# Design review: an antibody Fv against the trigger factor PPIase domain

The starting design was an antibody Fv modelled against the FKBP-type PPIase domain of *Mycobacterium leprae* trigger factor. All structures and binding effects described here were computed, not measured.

Target: GDFVSIDLSATINGEKVPNADAEGLSHEVGYGRLIAGLDDALVGLSAGESRVFTTQLATSKHAGQDAEVIVTVKSVKERELP

Starting design: VH: EVQLVQSGAEVKKPGSSVKVSCKASGGTFSNVLFSWVRQAPGQGLEWMGVIDTDNGRTNYAQKFQGRVTITADESTSTAYMELSSLRSEDTAVYYCARSLDEDHKSVLAYWGQGTLVTVSS VL: NFMLTQPHSVSESPGKTVTISCTRSSGSIDDLDIQWYQQRPGSAPTTVIYENDKRASGVPDRFSGSIDSSSNSASLTISGLKTEDEADYYCQSFNPLILPFVFGGGTKLTVL

Predicted structure:
């Protein structure tokens, strides 16, 4: 239920996926998001911290391939994520 | 050939909810995106949200967060959109749209005929 | 958190070429996949261009899409304009990580 402001970027096999970036995305933890693994990756992060997690993108160019996603927390509202 | 057939027009009072169905035929229901897009009279297209039928996850436009729920039922090949706390400005044609295939999810290739929802007292 | 801005209307004579722009308000157009849809009066939209410059099945090659990084915009170009091309045209972005579908405001094309 907490809100975070995050930046996201993705790579596949070390190559940046340019159309998969988000900057300053407002995300409600556990609600209405298609990115598997994001909520787990946010556990314990404070503003200014980053984590890499693996997920699959909704793209045909990389079907069946894992993407590495870097999430950076810009701010946390109400309280820190567990 | 993929076809999307939506439920019929509805007239609703302010404060109520509407649930529009979108039955898909002629292709696979899994591993595609279903988006809901509305169009108020004389206005442009407004994206409301999407469901990924591979994993059931959703993403909603900020404007509708908290009022919209999008679901999918694979057993009946039907996607649903429910909009609550209706207001007069919610009067619009509501479209469901499906991605082209699992390899081209950026493309909303198939569109339903639209469902007119009129909100009036 | 960005908008795609299109001109409200454009008009041109049959046989001529028209270009409809789609400008990203913040961030780079190069970070988006851009689709273009045609909507005739009373009908659902249909796909014209997907993934910036690819034509949908059955779309004539007089329709083309392009990206211009310097103006931070996408363009739909229709050459050999026909009266049947009179419609509303929408650009749309896609981000495969977060799945946002952002539509431009739409452009009414009149063929005179």
């Amino acid at each position: 239920g907490d809100f975070v402001s995050i930046d996201l970027s993705a790579t596949i096999n070390g190559e940046k996926v340019p159309n998969a970036d988000a900057e300053g995305l407002s995300h409600e933890v556990g609600y209405g998001r298609l990115i598997a693994g994001l909520d787990d990756a946010l556990v314990g992060l404070s503003a200014g911290e980053s984590r890499v997690f693996t997920t699959q993108l909704a793209t045909s160019k990389h079907a069946g391939q894992d993407a590495e996603v870097i999430v950076t927390v810009k701010s946390v509202k109400e309280r820190e994520l567990p | 050939e993929v076809q999307l057939v939506q439920s019929g027009a509805e007239v609703k009072k302010p404060g109520s909810s509407v649930k529009v169905s979108c039955k898909a035929s002629g292709g696979t229901f899994s591993n595609v995106l279903f988006s809901w897009v509305r169009q108020a009279p004389g206005q442009g297209l407004e994206w409301m949200g999407v469901i990924d039928t591979d994993n059931g996850r959703t993403n909603y436009a900020q404007k509708f967060q908290g009022r919209v729920t999008i679901t999918a039922d694979e057993s009946t090949s039907t996607a649903y959109m429910e909009l609550s706390s209706l207001r007069s400005e919610d009067t619009a044609v509501y479209y469901c749209a499906r991605s082209l295939d699992e390899d081209h999810k950026s493309v909303l290739a198939y569109w339903g005929q639209g469902t007119l929802v009129t909100v009036s007292s | 958190n960005f908008m795609l801005t299109q001109p409200h209307s454009v008009s041109e004579s049959p046989g001529k070429t028209v270009t409809i722009s789609c400008t990203r308000s913040s961030g780079s157009i190069d970070d988006l996949d851009i689709q273009w849809y045609q909507q005739r009066p009373g009908s659902a939209p249909t796909t014209v261009i997907y993934e910036n410059d690819k034509r949908a099945s059955g779309v004539p090659d007089r329709f083309s899409g392009s990206i211009d990084s310097s103006s931070n915009s996408a363009s739909l170009t229709i050459s050999g304009l026909k009266t049947e091309d009179e419609a509303d045209y929408y650009c749309q972005s896609f981000n495969p990580l977060i799945l946002p579908f952002v539509f431009g405001g739409g452009t009414k094309l009149t063929v005179l």

H: and L: mark the binder's heavy and light chains, each numbered sequentially; unprefixed residues belong to the target.

CDR-L3 sat on a largely hydrophobic patch. L:L97 lay against L8, A20, I35, L57 and V69, flanked by L:P96, L:I98 and L:L99. CDR-H2 met the loop around R33 and L34, while CDR-H3 reached A58 and S60. Each candidate was built on the best design so far.

## H:N59Q, H:K105A, L:L32N and L:F94Y

H:N59 had rested on L34 and H:K105 on A58; both light-chain residues had grazed N19. The combination was predicted to be harmless but no better, and was not kept. In a shifted pose, H:Q59 reached A58 and L:N32 hydrogen-bonded to the N19 and D21 backbone, while L:P96 lost its backbone bond to A58. Gains and losses may have cancelled.

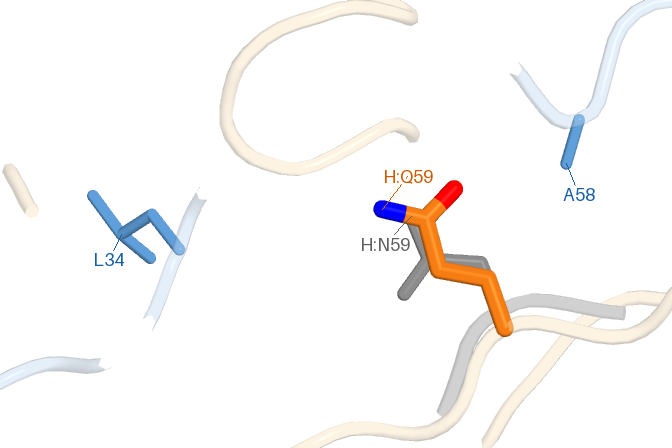
H:N59Q near L34 and A58, with the old side chain in gray overlaid on the new pose, the new one in orange and target residues in blue. Each close-up shows one of several predicted models, with close polar atoms joined by dashes; only those that persist from model to model count as bonds in the text.

## L:P96F and L:L97W

L:P96 had contacted N19, A20 and A58, and L:L97 had occupied the hydrophobic patch. This candidate scored far below the start and yielded no reliable pose. Two bulky aromatics probably overcrowded the site, though neither was tested alone.

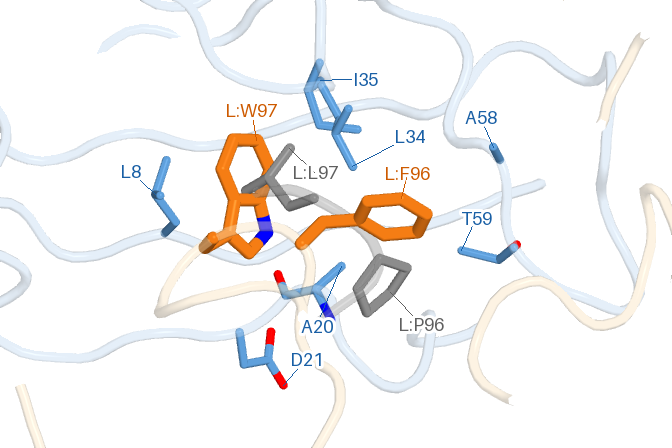
L:L97W and L:P96F, old binder overlaid on the new pose, near L8, A20, I35 and A58.

## L:I29D

L:I29, in CDR-L1, had made no stable target contact. Aspartate was favored by the calculation and carried forward. It made no stable contact either, but the pose shifted: H:R57 hydrogen-bonded to the L34 backbone, and L:F2 and L:R24 engaged N19 as L:D33 lost its bond there. The benefit appeared to be indirect.

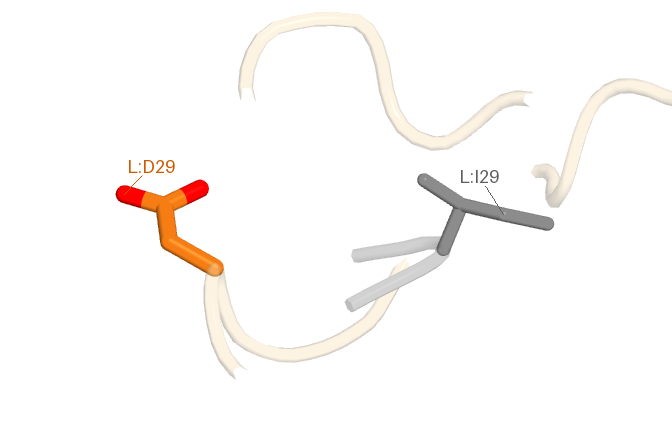
L:I29D, old binder overlaid on the new pose, with no target residue close enough to draw.

## H:F29L, H:E102D, H:H104R and L:D33S

H:F29 and H:E102 had lacked steady contacts, while H:H104 had brushed S60 and L:D33 had brushed N19. The set was predicted to be harmful and was dropped. H:R104 settled against S60, but backbone bonds to L34 and A58 disappeared, as did a salt bridge between L:D31 and K61. Those losses may have outweighed the gains.

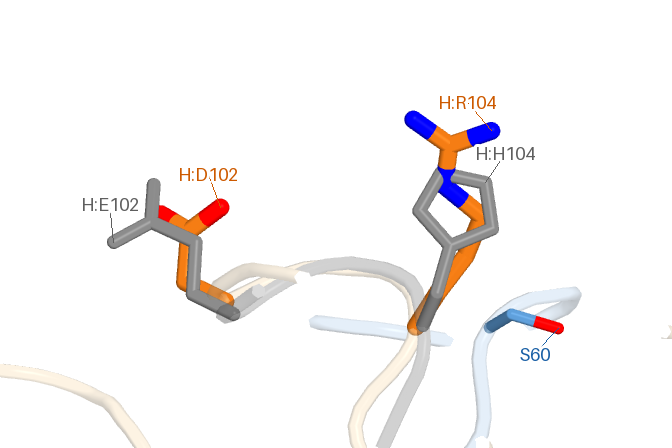
H:H104R and H:E102D, shown with S60.

## H:D54S, H:G56D, H:S106G and L:P96K

Only L:P96 had been firmly engaged, touching N19, A20, A58 and T59. The calculation disfavored this candidate, and it was set aside. L:K96 bonded to the P18 and N19 backbone instead of A58, and H:R57 lost its bond to L34. Removing proline may have loosened CDR-L3, though the glycine changes could also have altered the heavy-chain loops.

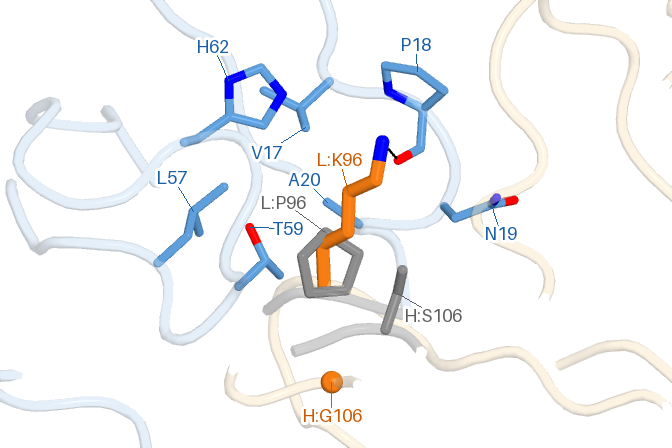
L:P96K and H:S106G, shown with P18, N19, A20 and T59.

## H:N59M, L:S28W, L:E51L and L:F94M

H:N59 had skimmed L34, L:S28 had met K16, L:E51 had hydrogen-bonded to S60, and L:F94 had leaned on A58. The result scored below the best design so far and was discarded. H:M59 reached I35 and L:W28 reached P18, but L:L51 could not replace glutamate's hydrogen bond, and L:M94 left A58. The added hydrophobic contact apparently did not compensate.

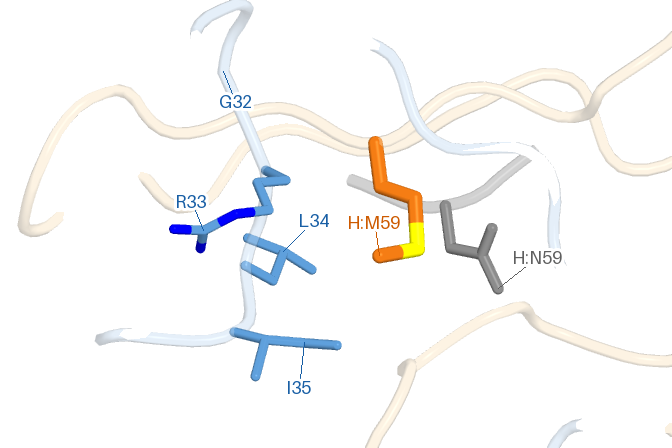
H:N59M beside R33, L34 and I35.

## H:E102D

H:E102, in CDR-H3, had no consistent target partner. Shortening it was predicted to be damaging, so glutamate stayed. H:D102 only grazed A63, while hydrogen bonds from L:N1 to E23 and from L:E51 to S60 were lost. The local contacts did not explain the result.

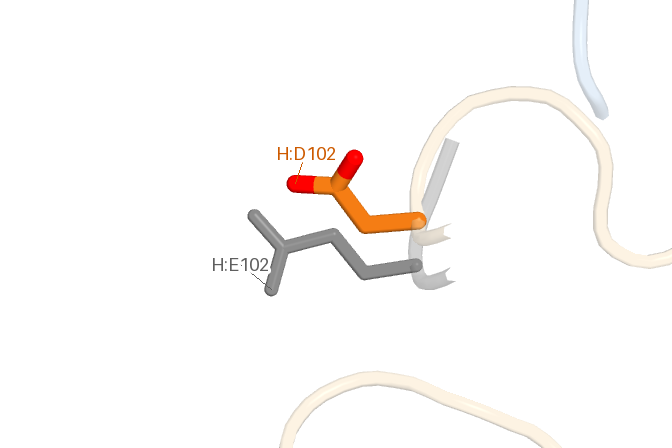
H:E102D, with no target residue near enough to show.

## H:H104R and L:D30S

H:H104 had lightly touched S60, and L:D30 had rested on P18. The pair was disfavored by the calculation and not retained. H:R104 remained marginal at S60, L:S30 left P18, and light-chain links to E23, S60 and K61 vanished. A weaker light-chain grip was a possible cause.

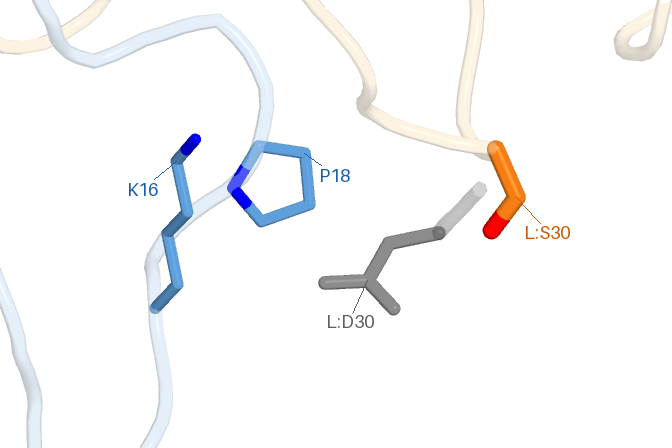
L:D30S near K16 and P18.

## H:R57Q, L:E51Y, L:P96M and L:L97W

H:R57 had held R33 and L34, L:E51 had bonded to S60, and L:P96 and L:L97 had covered the central patch. Replacing all four was predicted to be severely damaging, and none was kept. No dependable pose emerged. Tryptophan at L:97 was again a suspect, but several anchors had changed together.

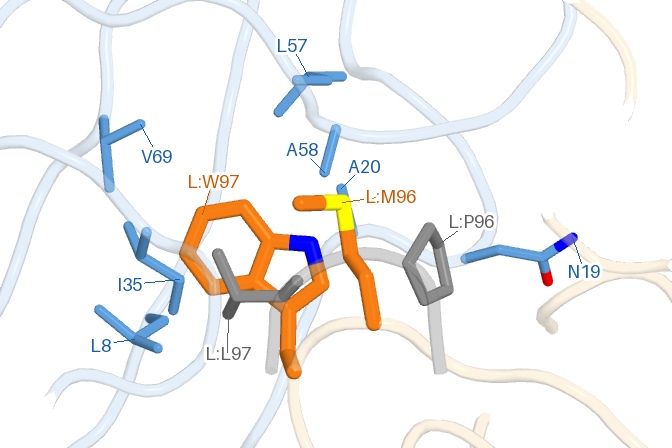
L:L97W and L:P96M, old binder overlaid on the new pose, near L8, I35, L57 and V69.

## H:E102D and L:D33S

H:E102 had no lasting contact, and L:D33 had only a faint one with N19. This candidate scored far below the best design so far and was dropped. It could not be placed with confidence. Comparison with H:E102D alone implicated L:D33S, perhaps through loop shape, although the pair had cost less alongside H:F29L and H:H104R.

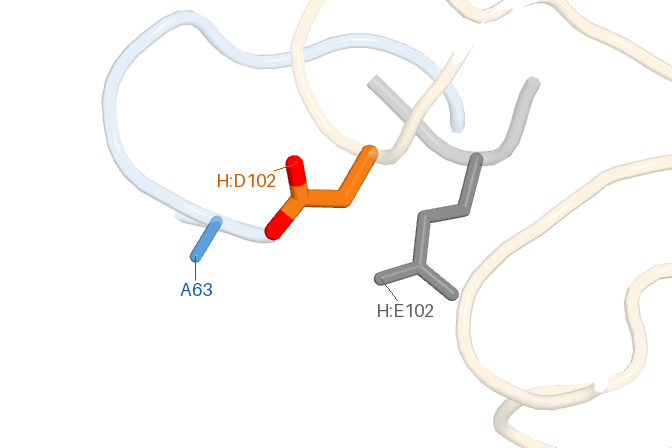
H:E102D, shown with A63.

## H:R57M

H:R57 had lain against R33 and L34 and hydrogen-bonded to the L34 backbone. Methionine was predicted to be harmful, so arginine remained. H:M57 preserved the packing without the bond, and light-chain links to E23, A58 and K61 also went. This suggested that the position needed a hydrogen-bond donor as well as a long side chain.

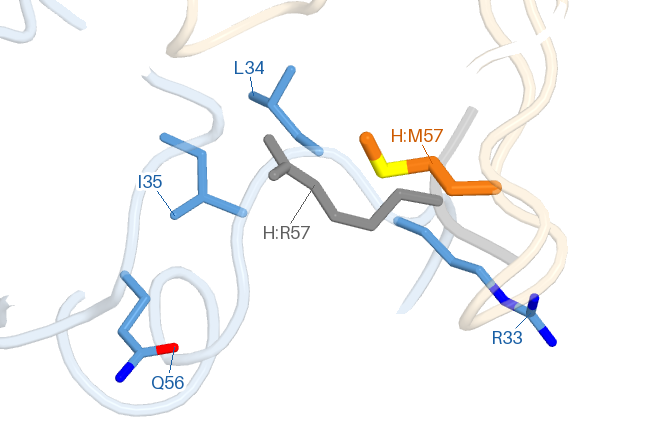
H:R57M beside R33, L34, I35 and Q56.

## H:S99T, H:E102D, L:D30S and L:P100L

Of these residues, only L:D30 had a steady contact, with P18. The candidate scored slightly above the best design so far and replaced it. L:S30 brushed K16, V17 and P18, while the others still lacked stable partners. Contacts did not explain the small gain; since H:E102D and L:D30S had appeared in disfavored candidates, context probably mattered.

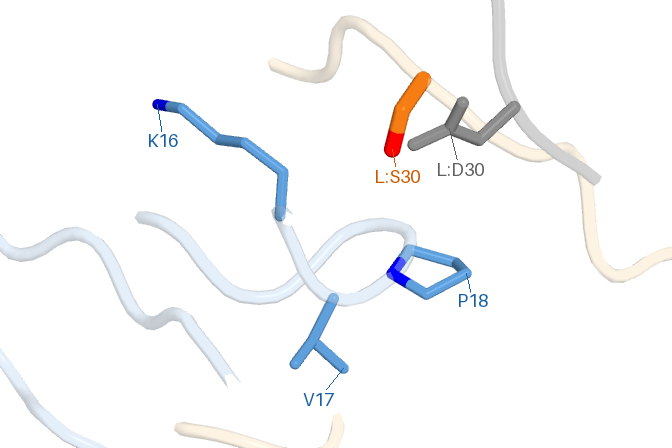
L:D30S near K16, V17 and P18.

## H:N55Q and H:H104R

H:N55 had no regular partner, and H:H104 had just reached S60. The pair was predicted to be advantageous, and both were carried forward. H:R104 now lay against S60, while H:Q55 remained unengaged. Arginine's reach may have helped in this background, but it was never tested alone, and both earlier candidates containing it had been disfavored.

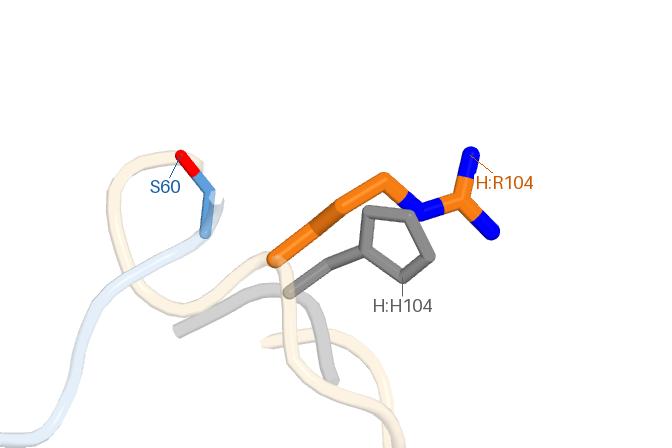
H:H104R beside S60.

## H:D103T, L:D29E, L:L97I and L:L99Y

H:D103 had shared a backbone hydrogen bond with S60, and L:D29 had by now formed a salt bridge with K16. L:L97 had occupied the hydrophobic patch, with L:L99 on L34. The calculation disfavored the set, which was not adopted. L:E29 and L:I97 preserved their predecessors' contacts, but H:T103 moved to A63 and L:Y99 to A58. H:R57 and L:I98 also left L34, so uncovering that leucine plausibly contributed.

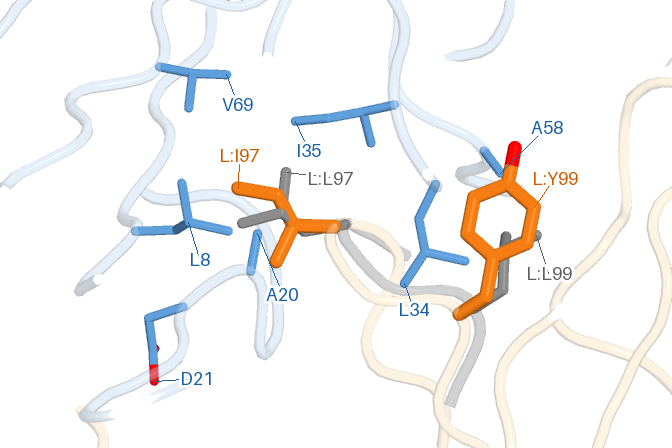
L:L97I and L:L99Y among L8, L34, I35, A58 and V69.

## H:D103L, L:D29W, L:P96F and L:I98V

H:D103 had engaged S60, L:D29 had paired with K16, L:P96 had covered A20 and L57 through T59, and L:I98 had touched L34. These mutations were predicted to be very harmful and were rejected. H:L103 kept the S60 backbone bond, and L:F96 and L:V98 still made contacts, but the K16 salt bridge and H:R57's hold on L34 were gone. Lost charge pairing and lost proline rigidity were both plausible causes.

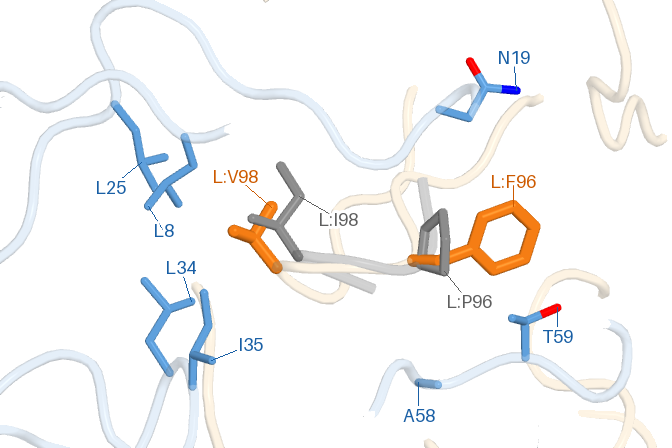
L:P96F and L:I98V among N19, L25, L34, I35 and A58.

## The resulting design

The best design overall combined L:I29D, L:D30S, L:P100L, H:N55Q, H:S99T, H:E102D and H:H104R. It scored far above the start, with moderate confidence in its predicted interface.

Final design: VH: EVQLVQSGAEVKKPGSSVKVSCKASGGTFSNVLFSWVRQAPGQGLEWMGVIDTDQGRTNYAQKFQGRVTITADESTSTAYMELSSLRSEDTAVYYCARTLDDDRKSVLAYWGQGTLVTVSS VL: NFMLTQPHSVSESPGKTVTISCTRSSGSDSDLDIQWYQQRPGSAPTTVIYENDKRASGVPDRFSGSIDSSSNSASLTISGLKTEDEADYYCQSFNPLILLFVFGGGTKLTVL

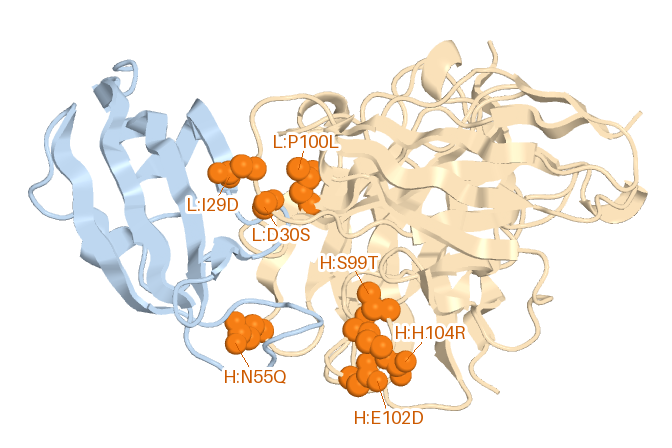
The final complex, with the target in pale blue, the binder in pale orange and mutated side chains as orange spheres.

## What this target wants

The predictions favored an aliphatic CDR-L3 core: a leucine-sized side chain at L:97 against L8, A20, I35, L57 and V69, proline at L:96, and L:I98 and L:L99 covering L34. Around that core they favored polar anchors, with arginine at H:57 bonding to the L34 backbone and an acid at L:29 near K16. L:R24, L:S30, L:S93 and L:N95 supplied hydrogen bonds to N19, while L:E51, H:R104 and the H:D103 backbone met S60.

The calculations argued against methionine at H:57, serine at L:33, tryptophan at L:97 and replacing L:P96, though the last two were judged only in combinations. Every retained mutation fell at the edge of the interface or outside it, and several fared differently in different combinations. The predictions therefore favored preserving the core and varying its surroundings, with each mutation checked in its new background.